The target was a peptidase A1 domain-containing protein from a Chloroflexota bacterium.

Target sequence: MAQYTNGFDSYQVFYYSGPTQFLAVIQVYASGVFNGRIGFYPDAGPVIPNGEIQPTGVKVPAINYPISHFDAVMGILRFEKPLYIFLDTGTGVGFLGTAQPEPVGEQEGK

Starting nanobody, numbered sequentially along the chain: QVQLVETGGGLVQPGGSLRLSCTASGFTSSGFFITWYRQAPGKQRELVAVITGSGDFTNYTDSVRGRFTISRDNTKNMVYLQMNSLKPEDTAVYYCNVDNTTSWGQGTQVTVSS

The predicted pose of the binder on its target:
């Protein structure tokens, strides 16, 4: 199990015109290195769960929202810094954050 | 080059079962979400089931929940769709795909007919 806190400083938006699994995808980068993905699935379809992906050989978080949330996510990306993708692979809980979570002491297990 | 090949379709009676296979080549499929879609004649292609790269999480469209099970065997680089309690409404060409590729295989035909 892994917990990701992946900061980023740039992003690339793909807004698809065709029938695709995600209607939009945002790839995020830390100093030019691919560091996570945000996917936007159709509102009418099933929720697509969060998880890790490894398209370049390094595991990174992928978090997903319904496409109706696209404008809110873009608002965060355009106006807020610093930004992070959080993912806990044990629970599948993930979020887009505007501040790095503060470290707690050594890991406590759970 | 990423390649996904669908197999396992056929003709089956209502209430029957089929197991579809998605064989990946040219890449390690566990690094990607894998999704099964289906397309009936005259209808749009729809998502049926999705599995995360690790296999820890799955989800389904409502019409198949409880009847279909997506799974993966990462040692064989394969993803499966077990389809139970099949209904005529499940008749379609079934496709598997990785991430958001726009390139589709030939699919595998499932026909449920009384």
């Amino acid at each position: 199990m892994a917990q990701y806190t992946n900061g980023f400083d740039s992003y690339q938006v793909f807004y698809y015109s065709g029938p695709t699994q995600f209607l939009a995808v945002i790839q995020v980068y830390a100093s030019g290195v691919f560091n996570g993905r945000i996917g936007f699935y159709p509102d009418a379809g099933p929720v697509i769960p969060n998880g890790e992906i490894q398209p370049t050989g390094v595991k990174v978080p992928a978090i997903n929202y319904p496409i109706s949330h696209f404008d809110a996510v873009m608002g965060i990306l355009r106006f807020e810094k610093p930004l992070y993708i959080f993912l806990d692979t044990g629970t599948g809980v993930g979020f887009l954050g505007t501040a790095q979570p503060e470290p707690v002491g050594e890991q406590e297990g759970k | 080059q990423v390649q996904l090949v669908e197999t396992g379709g056929g003709l089956v009676q209502p209430g029957g079962s089929l197991r579809l296979s998605c064989t990946a080549s040219g890449f390690t499929s566990s690094g990607f979400f894998i999704t099964w879609y289906r397309q009936a004649p005259g209808k749009q292609r729809e998502l049926v089931a999705v599995i995360t790269g690790s296999g820890d999480f799955t989800n389904y469209t409502d019409s198949v929940r409880g009847r279909f099970t997506i799974s993966r065997d990462n040692t064989k680089n394969m993803v499966y769709l077990q389809m139970n309690s099949l209904k005529p409404e499940d008749t379609a060409v079934y496709y598997c795909n990785v991430d958001n590729t726009t390139s589709w295989g030939q699919g595998t035909q499932v026909t449920v007919s009384s």

All structures and outcomes here were computed from models of the binding interface, and none was measured.

## Round 1: G31Y and N100G

The model suggested that G31Y in the binder's CDR1 loop, together with N100G in CDR3, left affinity lower than that of the starting design. One edit added an aromatic ring and the other removed a polar amide. Neither design could be placed reliably on the target, so contacts could not explain the loss, and the starting design remained the current lead.

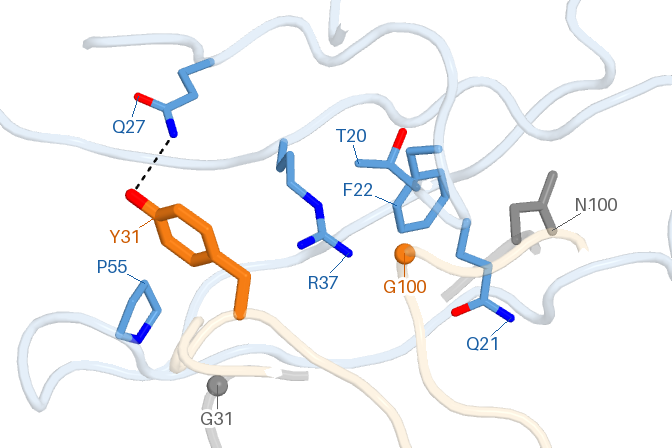
G31Y and N100G near target T20, Q21, F22 and P55, with the old binder laid onto the new pose (old side chains gray, new ones orange, target residues blue). Each close-up shows one of several predicted models, with close polar atoms joined by dashes; some don't hold up in repeat predictions, and the text doesn't count them.

## Round 2: F32K

With F32K in CDR1, predicted binding worsened. A flexible, positively charged chain replaced a hydrophobic ring, but without a trustworthy position for either binder, the reason stayed unknown.

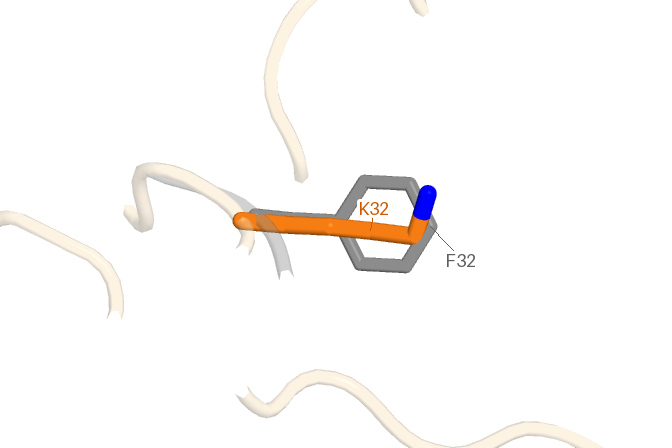
F32K, with the old binder laid onto the new pose and no target residue close enough to draw.

## Round 3: F33L

When F33L was made in CDR1, the binder's modelled affinity slipped. Leucine kept the position hydrophobic while giving up the flat ring. Both complexes were too uncertain to show whether that shape mattered.

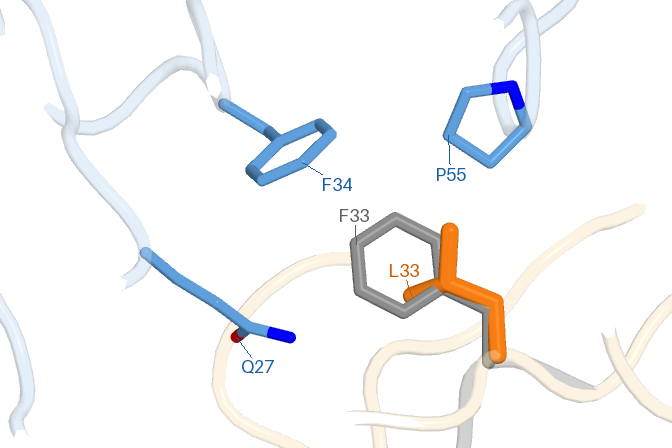
F33L near target Q27, F34 and P55, with the old binder superimposed on the new pose.

## Round 4: F33S

Expected affinity after F33S stood below that of the current lead. A small polar residue had now joined leucine in falling short of phenylalanine. This hinted that size or aromatic character was useful here, though there were no reliable contacts to confirm it.

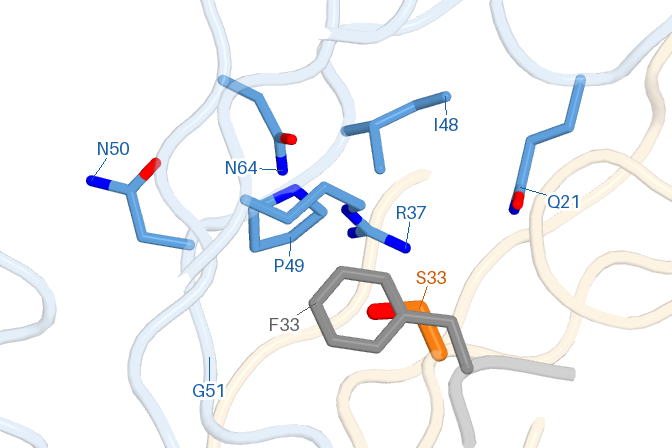
F33S among target I48, P49, G51 and N64.

## Round 5: T52S

The model suggested that T52S in CDR2 lowered affinity. Serine retained threonine's hydroxyl and shed only a methyl group. The binding arrangement remained unresolved, leaving the cost of this small change unexplained.

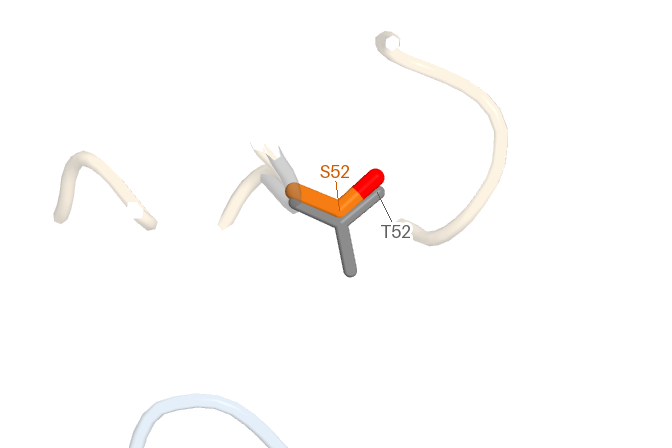
T52S, with the old binder overlaid on the new pose and no target residue within drawing range.

## Round 6: F32Y and T35D

The paired CDR1 edits F32Y and T35D worsened computed binding. They added a hydroxyl to one side chain and a negative charge to another. Neither could be blamed individually, and no dependable contacts emerged, so the starting design was kept.

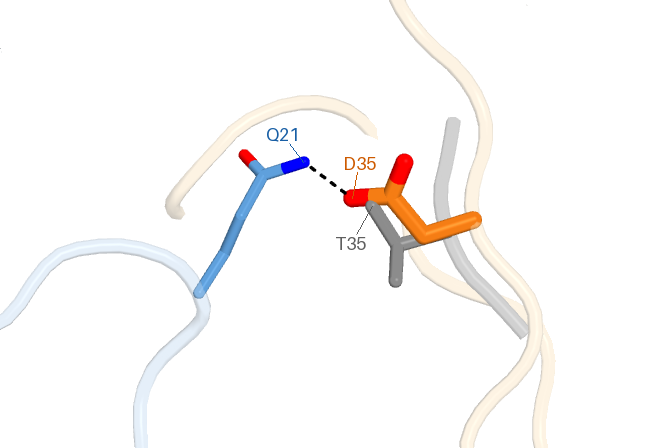
T35D beside target Q21.

## Round 7: D99E

When D99E was made in CDR3, predicted affinity climbed. For the first time the binder settled into a credible position, in which its E99 formed a salt bridge with R37 on a target strand. Glutamate carries the same charge as aspartate on a chain one carbon longer, so the extra reach plausibly allowed the charges to pair. D99E was carried forward in the current lead.

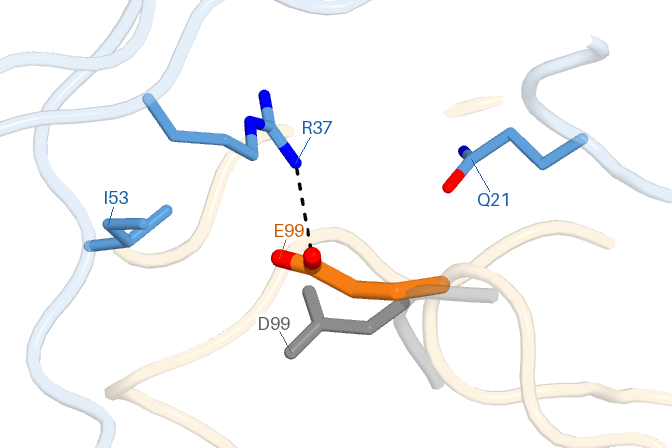
D99E with target R37, Q21 and I53.

## Round 8: G31F

Modelled affinity after G31F stood far below that of the current lead. Binder G31 had made a backbone-to-backbone hydrogen bond with Q54 in a target loop, whereas the variant could no longer be placed with confidence. Glycine permits backbone shapes that other residues find costly, and CDR1, as it then stood, may have struggled to accommodate a bulky replacement.

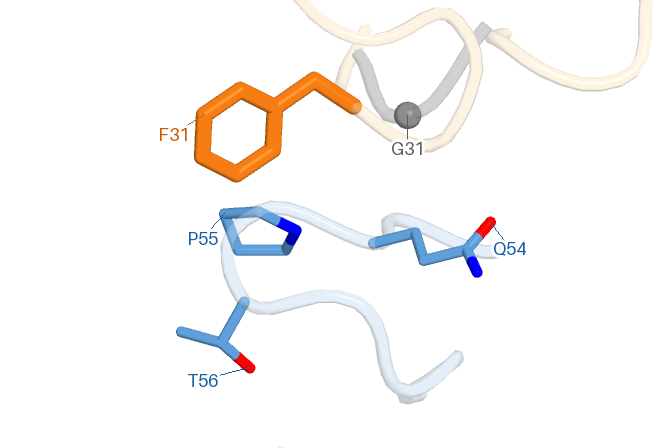
G31F near target Q54, P55 and T56, with the variant laid onto the earlier design's pose.

## Round 9: G31H and N100L

The model suggested that G31H with N100L left affinity far lower than before. In the current lead, binder G31 bonded to the backbone of target Q54. Binder N100 rested against target Y16, T20 and F22 and hydrogen-bonded to the backbone of Q21 and F22.

The variant had no convincing binding arrangement. Leucine is close to asparagine in size, but its side chain cannot form hydrogen bonds, which offered one explanation. The simultaneous edit at position 31 could equally have been responsible, and both were discarded.

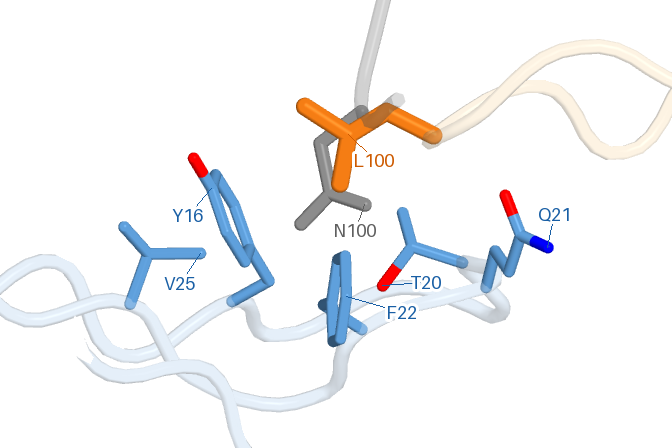
N100L among target Y16, T20, Q21 and F22.

## Round 10: F57Y

With F57Y in CDR2, predicted binding worsened sharply. Binder F57 had lain against target P49, T89, T91 and G92, but with tyrosine the whole placement became uncertain. The only addition was a hydroxyl at the tip of a rigid ring, which may have found neither room nor a well-aligned partner. The current lead still carried D99E alone.

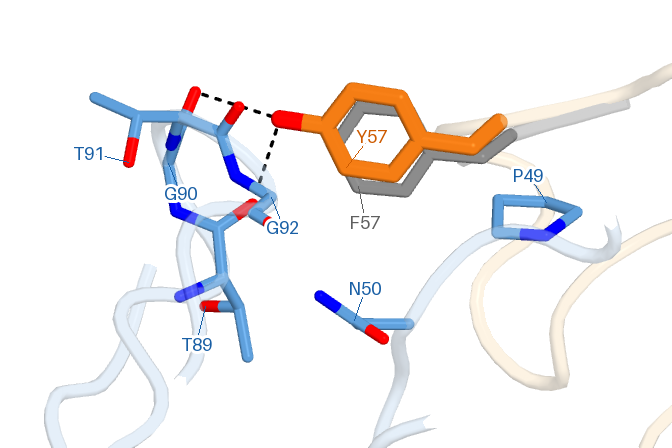
F57Y beside target P49, T89, T91 and G92.

## Round 11: F32Y and F57R

When F32Y and F57R were made together, computed affinity climbed. Binder Y32 leaned on target P55, just as F32 had. Binder R57 preserved the packing against target P49, T91 and G92, gave up that against T89, and added hydrogen bonds to the backbone of T89, G90 and T91. Elsewhere, binder N100 lost touch with target T20.

Arginine seemed suited to this loop because its flexible hydrocarbon stem can lie along a surface while its tip donates hydrogen bonds to backbone carbonyls. That flexibility might also explain the contrast with tyrosine at position 57. Neither edit was tested alone, however, so the gain belonged to the pair, and both joined D99E in the current lead.

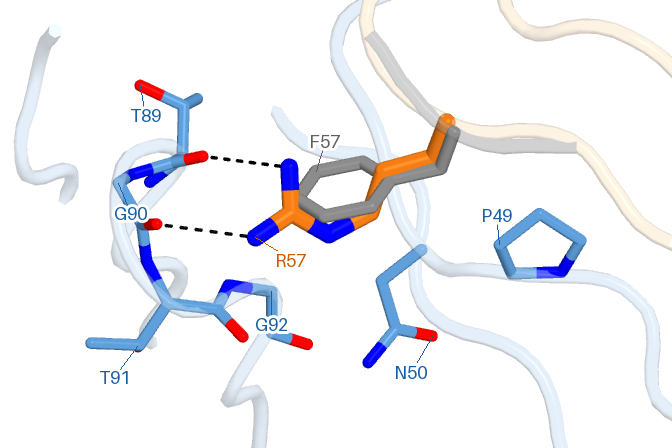
F57R with target P49, T89, G90, T91 and G92.

## Round 12: G31F

Expected affinity after G31F, now made in the updated binder, stood below that of the current lead. Binder F31 packed against target Q54, but the backbone hydrogen bond that glycine had made with that residue disappeared. Binder T52 also lost its contact with target P49. The new packing apparently did not repay those losses, and glycine stayed.

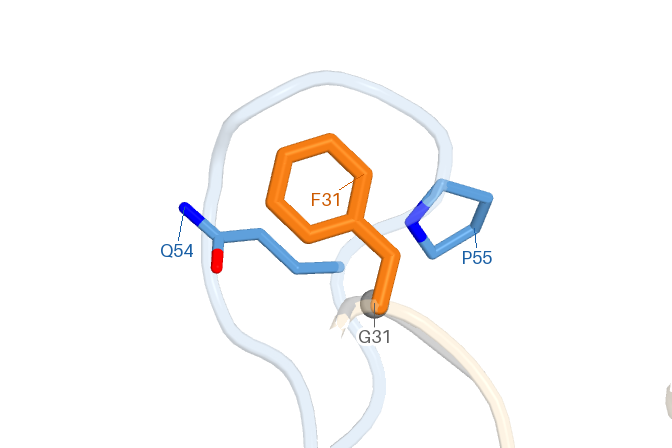
G31F beside target Q54 and P55.

## Round 13: Y32D

The model suggested that Y32D left affinity lower than before. Binder Y32 had covered target P55, whereas D32 formed a salt bridge with target R37, against which binder E99 also gained packing.

A new salt bridge can look attractive, but R37 already had an acidic partner in E99. A second one probably added too little to offset the cost of stripping water from a charge and losing the contact between aromatic ring and proline. Tyrosine was retained.

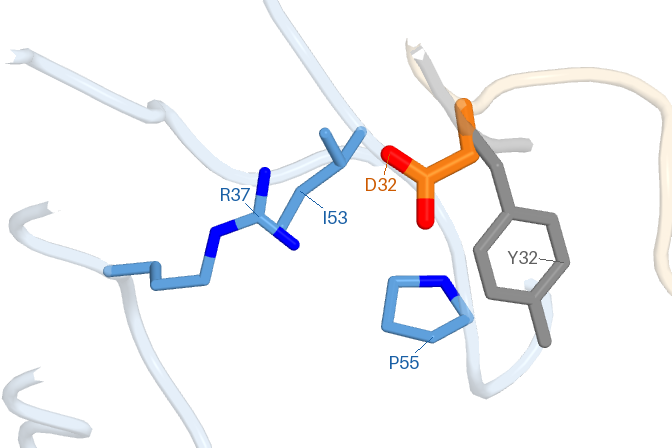
Y32D with target R37, I53 and P55.

## Round 14: V50G

With V50G in CDR2, modelled binding became much worse. Binder V50 had sat against target I48, and without its side chain no reliable complex was found. The edit probably removed a useful hydrophobic contact. It may also have loosened the binder itself, since valine supports an extended backbone much better than glycine does.

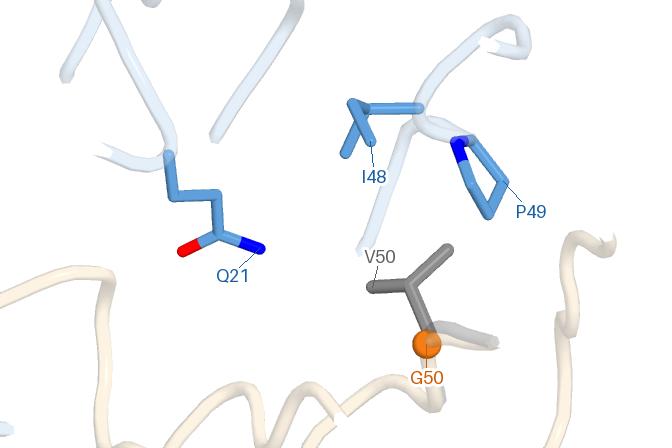
V50G near target Q21, I48 and P49, with the variant superimposed on the earlier design's pose.

## Round 15: F33Y

When F33Y was made in CDR1, predicted affinity rose. Binder F33 had nestled against target I48, P49, G51 and I53. Y33 kept the packing with I48, P49 and I53, and formed hydrogen bonds to the backbone of P49 and G51 as well as to target N64.

The site appeared to offer both a hydrophobic surface for the ring and polar partners for a hydroxyl. The same substitution had been very costly at binder position 57, a reminder that the value of a hydroxyl depends on its surroundings. Although framework residue Y37 of the binder lost contact with target Q21, F33Y entered the current lead.

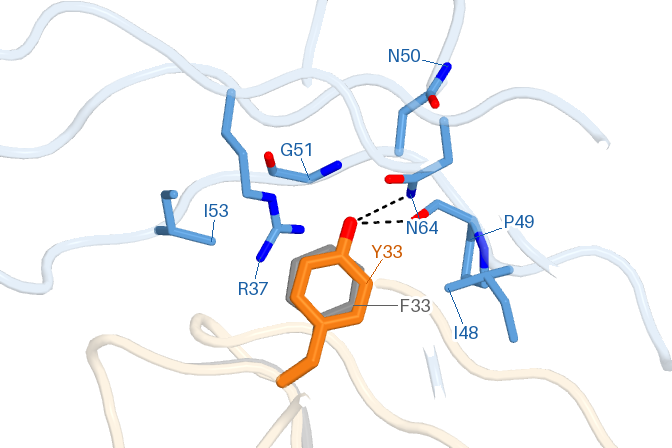
F33Y among target I48, P49, G51, I53 and N64.

## Round 16: G31F

Computed affinity after G31F stood above that of the current lead. This time binder F31 kept glycine's backbone hydrogen bond with target Q54 while also packing against that residue. Its neighbours engaged too: the backbone of binder S29 hydrogen-bonded to Q54, and binder S30 both rested against target P55 and bonded to its backbone.

The only sequence difference from round 12 was F33Y. The added hydrogen bonds of Y33 may have held CDR1 in a position where the ring could fit without displacing the backbone. An edit rejected twice had thus become useful once a nearby residue changed, and it was kept.

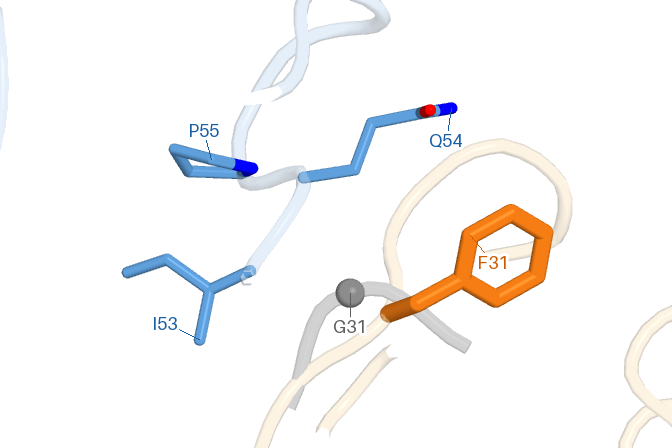
G31F with target I53, Q54 and P55.

## The resulting design

The best design overall carried G31F, F32Y, F33Y, F57R and D99E. Its predicted binding was far better than that of the starting nanobody, although confidence in the modelled interface was only moderate.

Final sequence: QVQLVETGGGLVQPGGSLRLSCTASGFTSSFYYITWYRQAPGKQRELVAVITGSGDRTNYTDSVRGRFTISRDNTKNMVYLQMNSLKPEDTAVYYCNVENTTSWGQGTQVTVSS

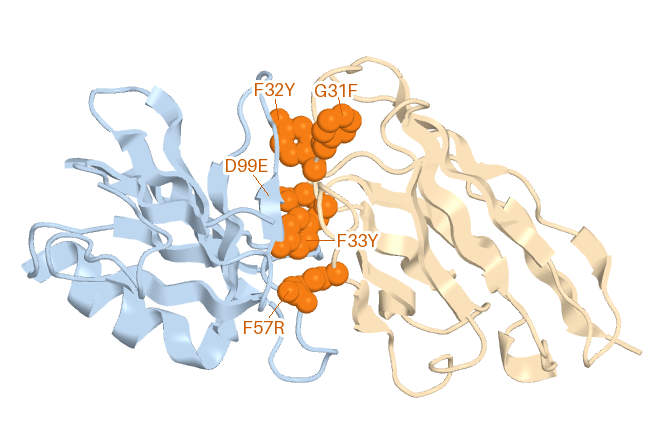
The whole final complex, with the target pale blue, the binder pale orange and the side chains that differ from the start shown as orange spheres.

## What the target wanted from a binder

The predictions favored side chains that combined packing with hydrogen bonds to the target's backbone. Tyrosine did this at binder position 33, covering target I48, P49, I53 and A62 while bonding to the backbone of P49 and G51 and also to N64. Arginine at 57, introduced together with Y32, played a similar part along target T89 to G92, as did the original asparagine at 100 beside target Y16 and F22.

They also favored glutamate at binder position 99 to reach target R37, an aromatic ring at 32 against target P55, and the retention of binder V50 and T52. Phenylalanine at 31 helped only with Y33 present, when the backbone bond to target Q54 survived.

The models disfavored smaller side chains at binder positions 33, 50 and 52, a charge of either sign at 32, and tyrosine at 57. Replacing binder N100 also fared poorly, though it was only tried alongside edits at 31. In general, the predictions rewarded new contacts that left the existing backbone hydrogen bonds and the main hydrophobic packing in place.